The surface this binder covers is an exposed β-strand edge, flanked on one side by a helix with a partly hydrophobic groove and on the other by a sheet face rich in acidic residues and tyrosines. It belongs to a bacterial Regulator of ribonuclease activity B domain-containing protein.

Target sequence: MKYPDDDIGNVFRRMEESNFDFSKEHVVDFYAVFATEKEADSVARMFLADKTRYENIETRPYDEGGMELEISKKMLVTYDSVLELQELLAERVALVRGYLDGWGVMQE

Starting minibinder, 71 residues: MKAKATIYAYPVKTPGPVIFVFKWKTENGREGIIFVLLTFDDPIDALKRMIRIIKRKLKELGLEAEIEVAN

Predicted structure:
Amino acid sequence: MKYPDDDIGNVFRRMEESNFDFSKEHVVDFYAVFATEKEADSVARMFLADKTRYENIETRPYDEGGMELEISKKMLVTYDSVLELQELLAERVALVRGYLDGWGVMQE
Amino acid sequence: MKAKATIYAYPVKTPGPVIFVFKWKTENGREGIIFVLLTFDDPIDALKRMIRIIKRKLKELGLEAEIEVAN
């Protein structure tokens, strides 16, 4: 089995079935949710302070209440690169009791 | 310009997130695909969030989404 039988691996199977071009960089979006704007801004500032260049670091109201944070990075899309950023986001949101909400990628 | 967006939803293990594959196409031949994994407590909320994400991403390209569900 090329990919693990987990959430990330299942997305990669769908991308492979759709002839996703893994040989080039794509902008990958990661989402987190927070109870307050202050908590979301705190995590956003951590990403702003990174050496890594992010395509987008944006907070916005979440329809169910609270705040959403979107972190976008241009990268080669691999199981490990997605996992690495997902784990970084998870670590940072845990400092303020935020939660991971998901991730996605578009290919044009 | 409008983009017709076709939604393909893939079942995920219960409990678990939903994987969403979204193909879009414009009348002038632009096309693309979006893959989204969302975690959620409520499938209706996940669908609302998926639609919002799709509309936002297409709007960033200057496109107005027309969304349909496909089988």

In the starting model, the binder's third strand paired with the target's edge between D101 and Q107, while the binder's helix lay across the acidic face. All structures and binding outcomes here were predicted by computation, and none was measured. Each step was made on, and compared with, the best variant so far, called the working design.

## Step 1: L37P and K57R

The pair L37P and K57R scored below the starting design and was dropped. Binder L37, in the third strand, had made a backbone hydrogen bond with target W103. Proline, which has no amide hydrogen, lost that bond, and nearby binder T39 lost its bonds to target D101. On the binder helix, R57 kept the salt bridge to target D29 but traded the one to E70 for contact with M106. Broken strand pairing is the likelier cause, though neither substitution was tested alone.

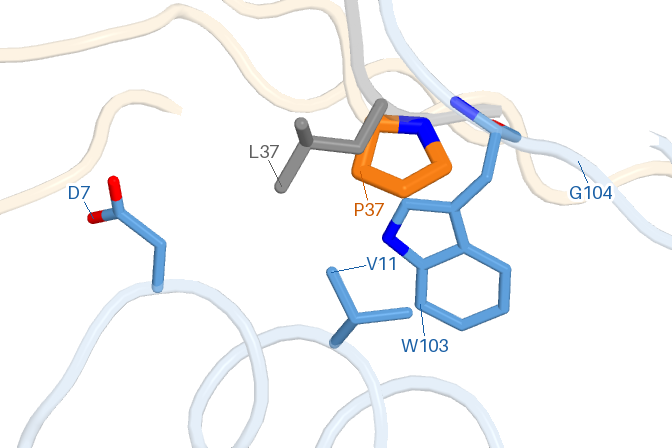
L37P, with the old side chain in gray, the new one in orange, and target D7, V11, W103 and G104 in blue. Here and below, any dashes link polar atoms that lie close in one sampled model; the text counts only contacts that most of the models share.

## Step 2: Y10F

Y10F scored level with the starting design, so tyrosine stayed. Either ring, projecting from the binder's first strand, rested against target R14, which suggests that the hydroxyl added little.

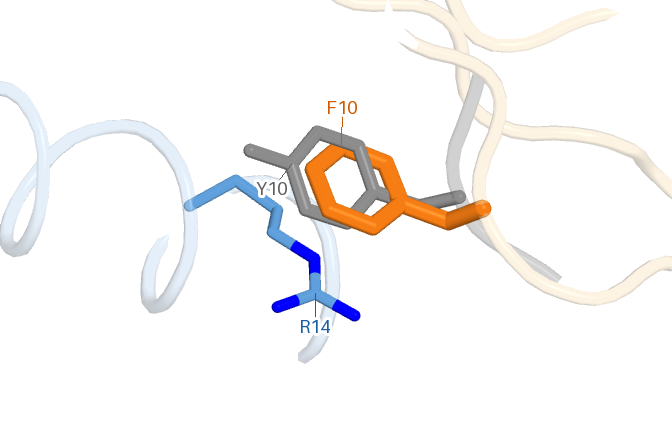
Y10F beside target R14.

## Step 3: I19T

I19T made no appreciable difference in silico and was not kept. In the binder's second strand, isoleucine had touched N10 and V11 of the target helix, whereas the smaller, more polar threonine reached only V11. The N10 contact appeared dispensable.

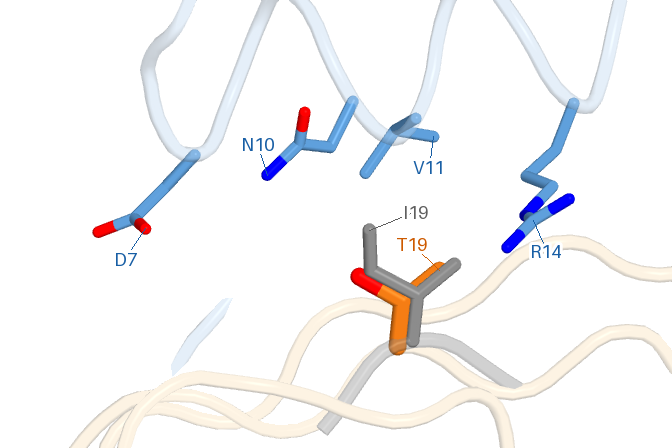
I19T with target D7, N10, V11 and R14.

## Step 4: K13R

K13R outperformed the start in silico and became the working design. The lysine in this binder loop had no steady partner, but arginine formed a salt bridge with target D7, while binder P17 slipped out of close contact with that aspartate. Engaging the acidic start of the target helix plausibly supplied the gain.

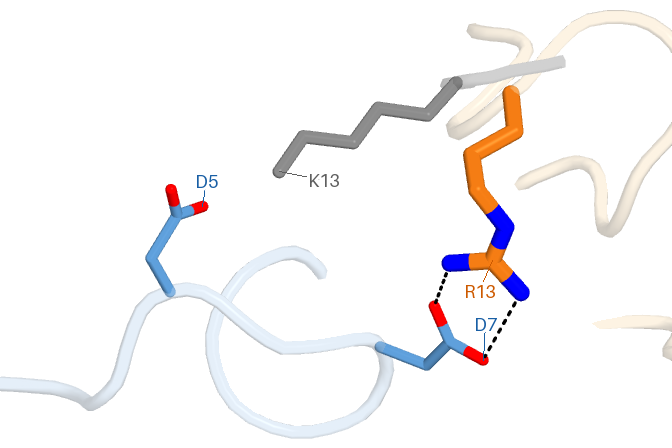
K13R near target D5 and D7.

## Step 5: T39N

With T39N, the prediction was essentially unchanged, and threonine was retained. Asparagine at this third-strand position gave up threonine's side-chain hydrogen bonds to the backbone of target L100 and D101. It preserved the main-chain pairing with D101, which may be the more important interaction.

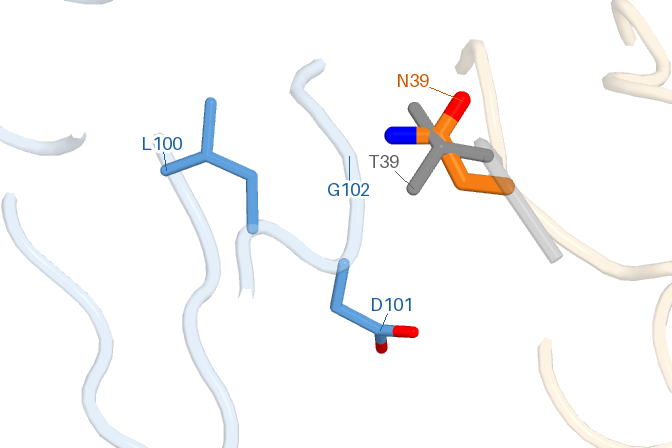
T39N alongside target L100, D101 and G102.

## Step 6: I33Y and F35D

Together, I33Y and F35D were predicted to destabilize the complex, and both were discarded. Binder F35 had filled the groove lined by target R14, M15, S18, F20 and V105. Aspartate kept the strand pairing and formed a salt bridge with R14, but no longer packed against S18, F20 or V105. Along the same binder strand, Y33 added hydrogen bonds to target S18 and Q107, while binder W24 lost touch with target M106. A small, charged group in a largely hydrophobic groove probably cost more than the new polar bonds returned, although the tyrosine may share the blame.

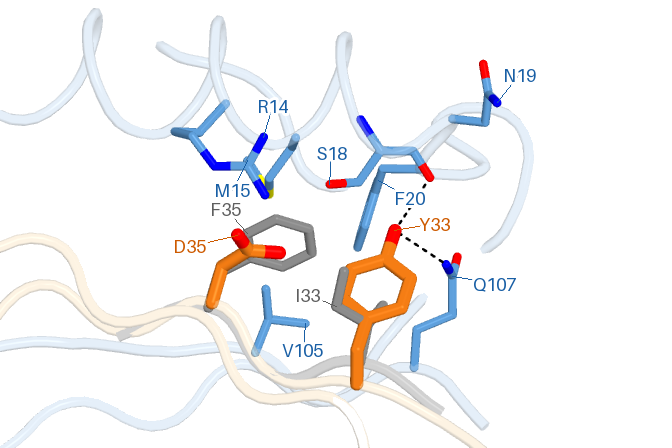
I33Y and F35D among target R14, M15, S18, F20, V105 and Q107.

## Step 7: P17V

P17V scored above the working design and was carried forward. Both residues only grazed target D7, so direct contact does not explain the result. Valine suits a β-strand better than proline and may have helped the binder's second strand and the preceding loop settle. In that loop, V12 gained contact with target N10, and T14 hydrogen-bonded to target D7 as binder R13 let go of it. Farther away, binder R56 and K57 lost salt bridges to target E68 and E70, respectively, and K57 met target M106.

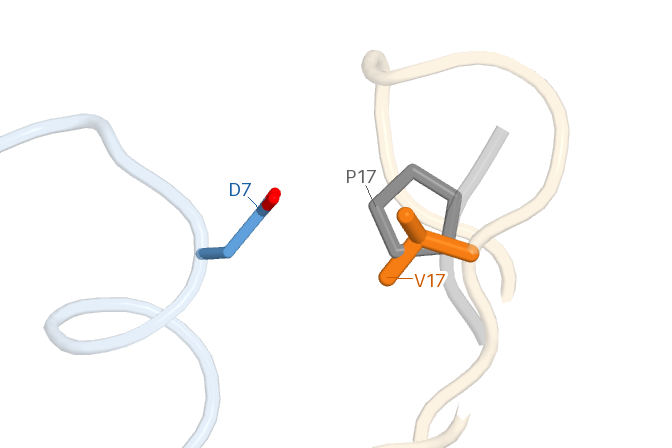
P17V near target D7.

## Step 8: F35W

F35W scored neither above nor below the working design and was set aside. Tryptophan retained phenylalanine's contacts in the groove, reached target Q107 and hydrogen-bonded to the backbone of target R14. The site evidently had room for a larger aromatic ring, but the extra contacts brought no predicted benefit.

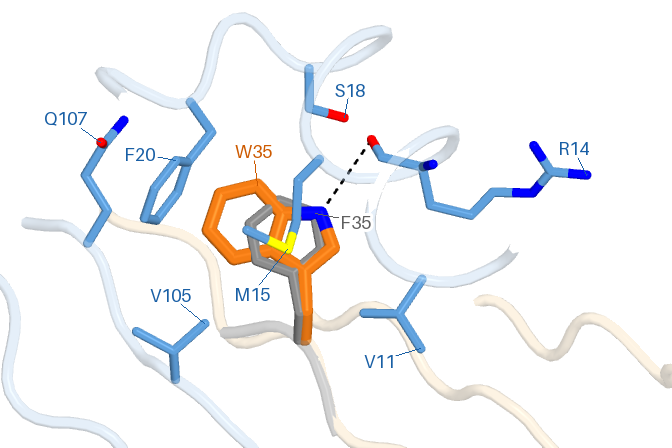
F35W with target R14, M15, S18, F20, V105 and Q107.

## Step 9: R49V and R56W

The variant carrying R49V and R56W underperformed in silico and went no further. Both positions lie on the binder helix, over the acidic face. V49 still touched target Y62 but lost arginine's hydrogen bonds and its salt bridge to target D101. W56 lay against target R60 and E68 without the former bridge to E70. Binder R52 also separated from target D63, although binder K57 regained target E70. Removing positive charge opposite so many carboxylates is a reasonable explanation, but the effect cannot be assigned to either position.

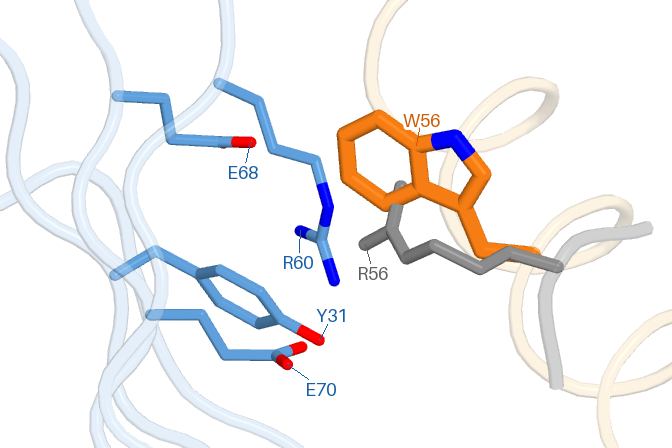
R56W with target Y31, R60, E68 and E70.

## Step 10: R49K and I53L

Combining R49K with I53L was predicted to stabilize the complex, and both entered the working design. Binder K49 touched the target less extensively than arginine had, yet kept the hydrogen bond to Y62 and the salt bridge to D101. One helical turn along, L53 sat against target Y31, as isoleucine had. Binder V21, V36 and T39 gained contact with target R14, G104 and D101, respectively, while binder K57 left target M106. Leucine's greater preference for helices, or a better seating of the whole binder, may have helped, but the credit belongs to the pair.

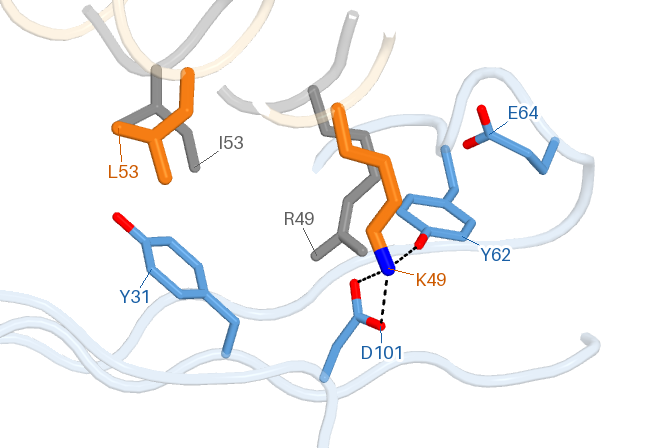
R49K and I53L with target Y31, Y62, E64 and D101.

## Step 11: A5G and R13K

A5G with R13K outperformed the working design in silico, and both were kept. Binder position 5, in the first strand, had no steady target contact before or after. R13 was by now paired with target D5, and the restored lysine made the same salt bridge. The only other difference was that binder V21 lost contact with target R14, so the contacts leave this gain unexplained. Arginine itself was apparently not required at position 13 in this background.

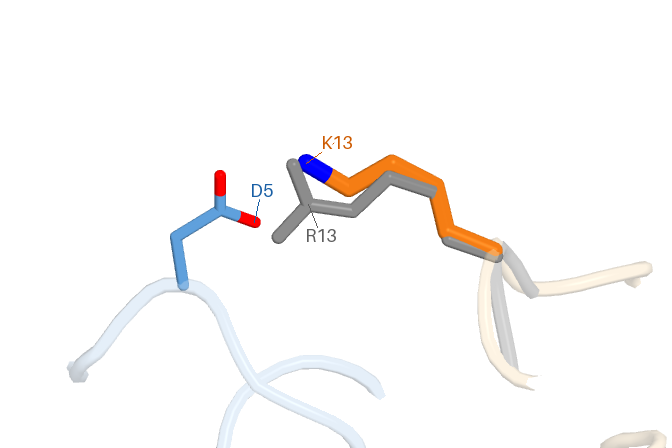
R13K beside target D5.

## Step 12: L37F and R56K

L37F plus R56K scored below the working design and was rejected. Binder F37 kept leucine's contacts with target D7, V11 and W103, including the backbone bond, and binder K56 still bridged to target E70 while lying near the like-charged R60. Around them, binder V36 lost target G104 and binder K57 traded its E70 bridge for contact with target M106, though binder T39 gained a bond to the D101 backbone. The bulkier ring may have nudged the paired strands, or the shorter lysine may have shifted the charge network.

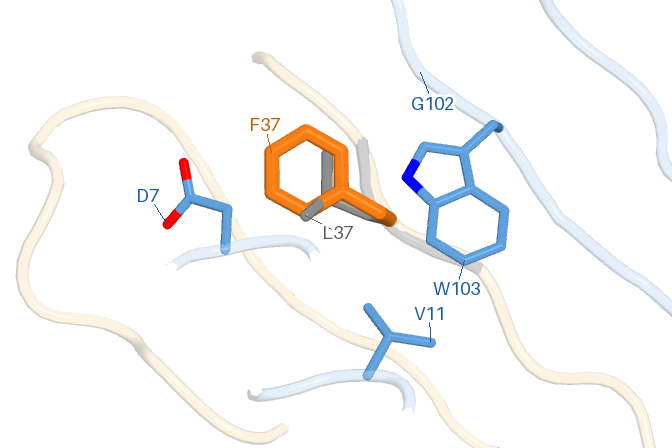
L37F with target D7, V11, G102 and W103.

## Step 13: E31D

E31D was neutral in silico and was not adopted. Glutamate, early in the binder's third strand, had only brushed target Q107 and E108, and the shorter aspartate brushed E108 alone. There seemed to be little interaction to lose.

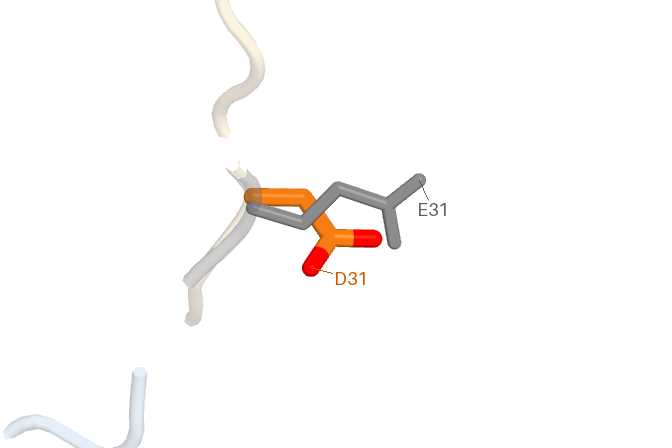
E31D, with no target residue close enough to be drawn.

## Step 14: V12Q and F35L

V12Q and F35L together scored on a par with the working design, which stayed in place. In the binder loop, Q12 added a hydrogen bond to target N10 and contact with D7, while neighboring K13 lost its bridge to target D5. Binder L35 still met target R14, M15 and V105 but fell short of S18 and F20. Either a smaller hydrophobic residue sufficed in the groove, or glutamine offset a loss there.

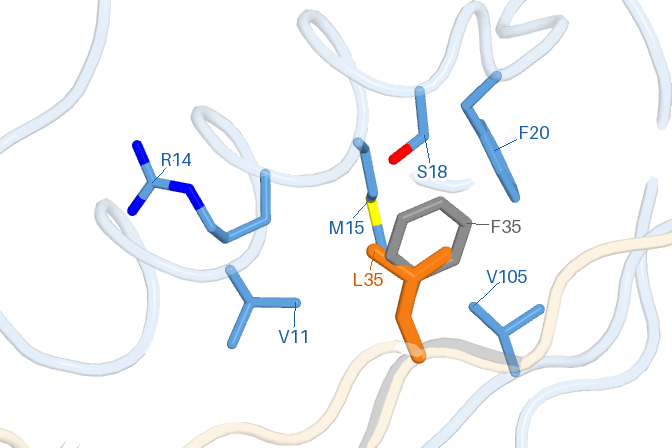
F35L among target V11, R14, M15, S18, F20 and V105.

## Step 15: R30K

Predicted stability held steady with R30K, and arginine remained. Either side chain on the binder's third strand formed a salt bridge with the target's terminal E108, so charge seemed to matter more than shape. Binder L61 replaced W24 against that glutamate.

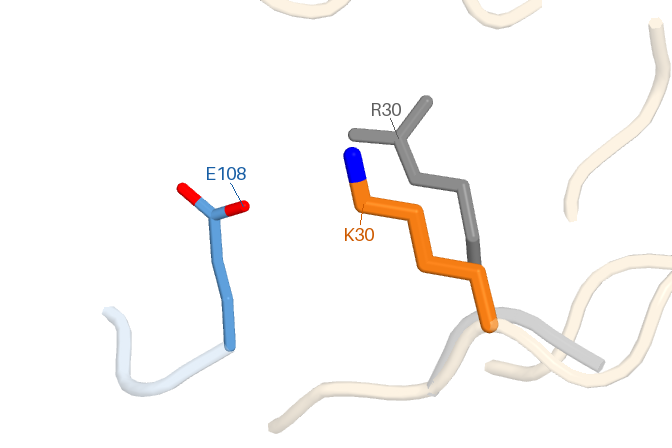
R30K beside target E108.

## Step 16: K25E

K25E scored about the same as the working design and was left out. Neither residue at this site in the binder's second strand made steady contact with the target, which probably explains why even a charge reversal was tolerated.

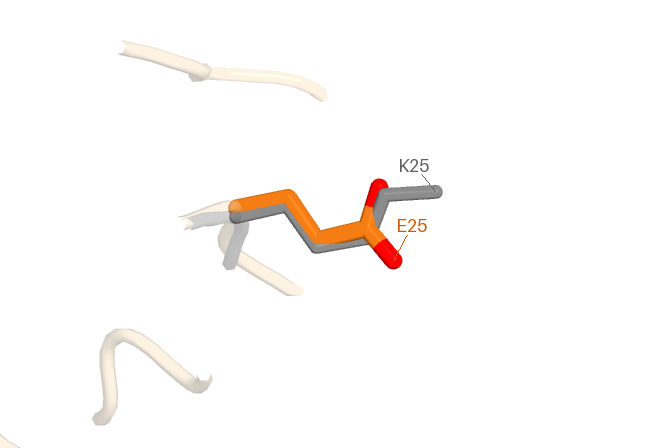
K25E, with no target residue near enough to show.

## Step 17: I33T

I33T was predicted neither to stabilize nor to destabilize the complex, so isoleucine stayed. Binder position 33 held target Q107 through a main-chain hydrogen bond, which threonine, also β-branched and comfortable in a strand, preserved. Binder K49 gained some packing against target Y62, to no evident effect.

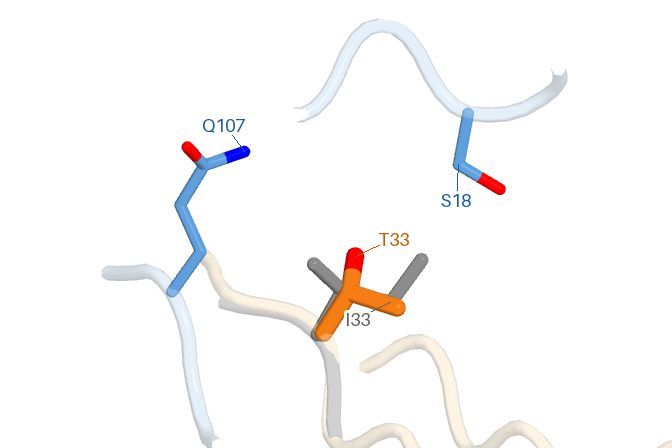
I33T with target S18 and Q107.

## Step 18: I19N and T39R

The combination of I19N and T39R matched the working design in silico and did not replace it. Binder N19 kept contact with target V11 and lost N10, as threonine had. Binder R39 maintained the backbone pairing with target D101, formed a salt bridge to it and hydrogen-bonded to target Y99. Such polar contacts compete with water and may have been worth little, or a cost from asparagine may have canceled them.

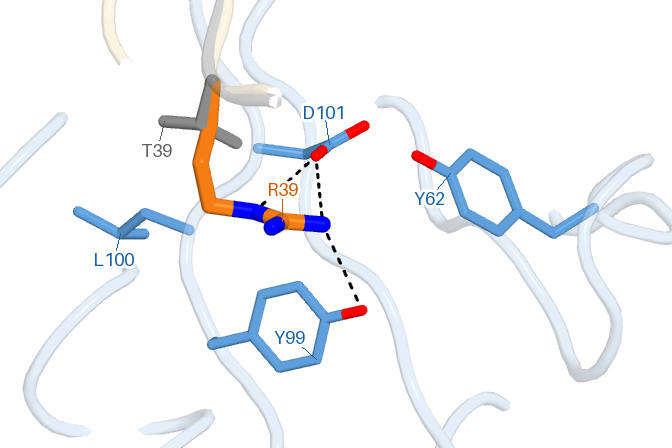
T39R with target Y62, Y99, L100 and D101.

## What the predictions favor

The best design was the one from step 11, which scored far above the start. It carried A5G, P17V, R49K and I53L, with position 13 back at lysine.

Final sequence: MKAKGTIYAYPVKTPGVVIFVFKWKTENGREGIIFVLLTFDDPIDALKKMIRLIKRKLKELGLEAEIEVAN

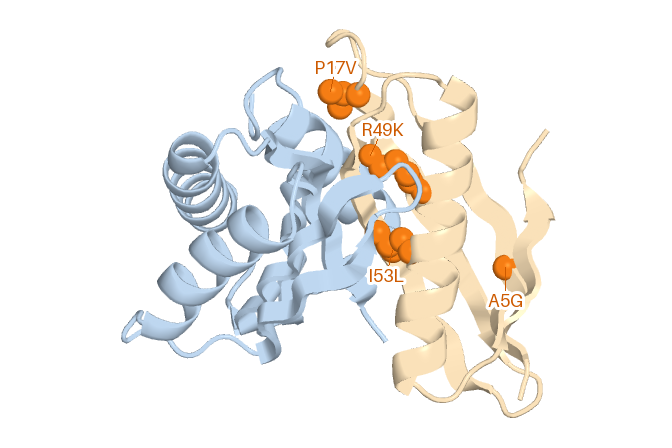
The whole final complex, with the target in pale blue, the binder in pale orange and side chains that differ from the start as orange spheres.

The predictions favored a binder that extends the target's sheet, with backbone bonds from binder positions 33, 35, 37 and 39 to target Q107, V105, W103 and D101. The outer positions, 33 and 39, accepted other side chains. Position 35 did best with a hydrophobic residue in the groove by target M15 and F20: phenylalanine, tryptophan or, alongside V12Q, leucine. At position 37, against target V11 and W103, leucine remained the preferred choice.

On the binder helix, the favored arrangement placed leucine at 53 against target Y31, surrounded by positive side chains at 49, 52, 56 and 57 that reached target D101, D63, E70 and D29. Near the target helix, valine was preferred to proline at binder position 17, and a basic residue at 13 could pair with target D5 or D7. At the far end, either arginine or lysine at binder position 30 served target E108.

The predictions argue against proline in the pairing strand, a carboxylate at 35, extra bulk at 37, stripping positive charge from the helix and replacing R56. Each of those warnings rests on paired substitutions and is therefore an inference. Extra contacts alone were a poor guide, since several variants added them without improving predicted binding.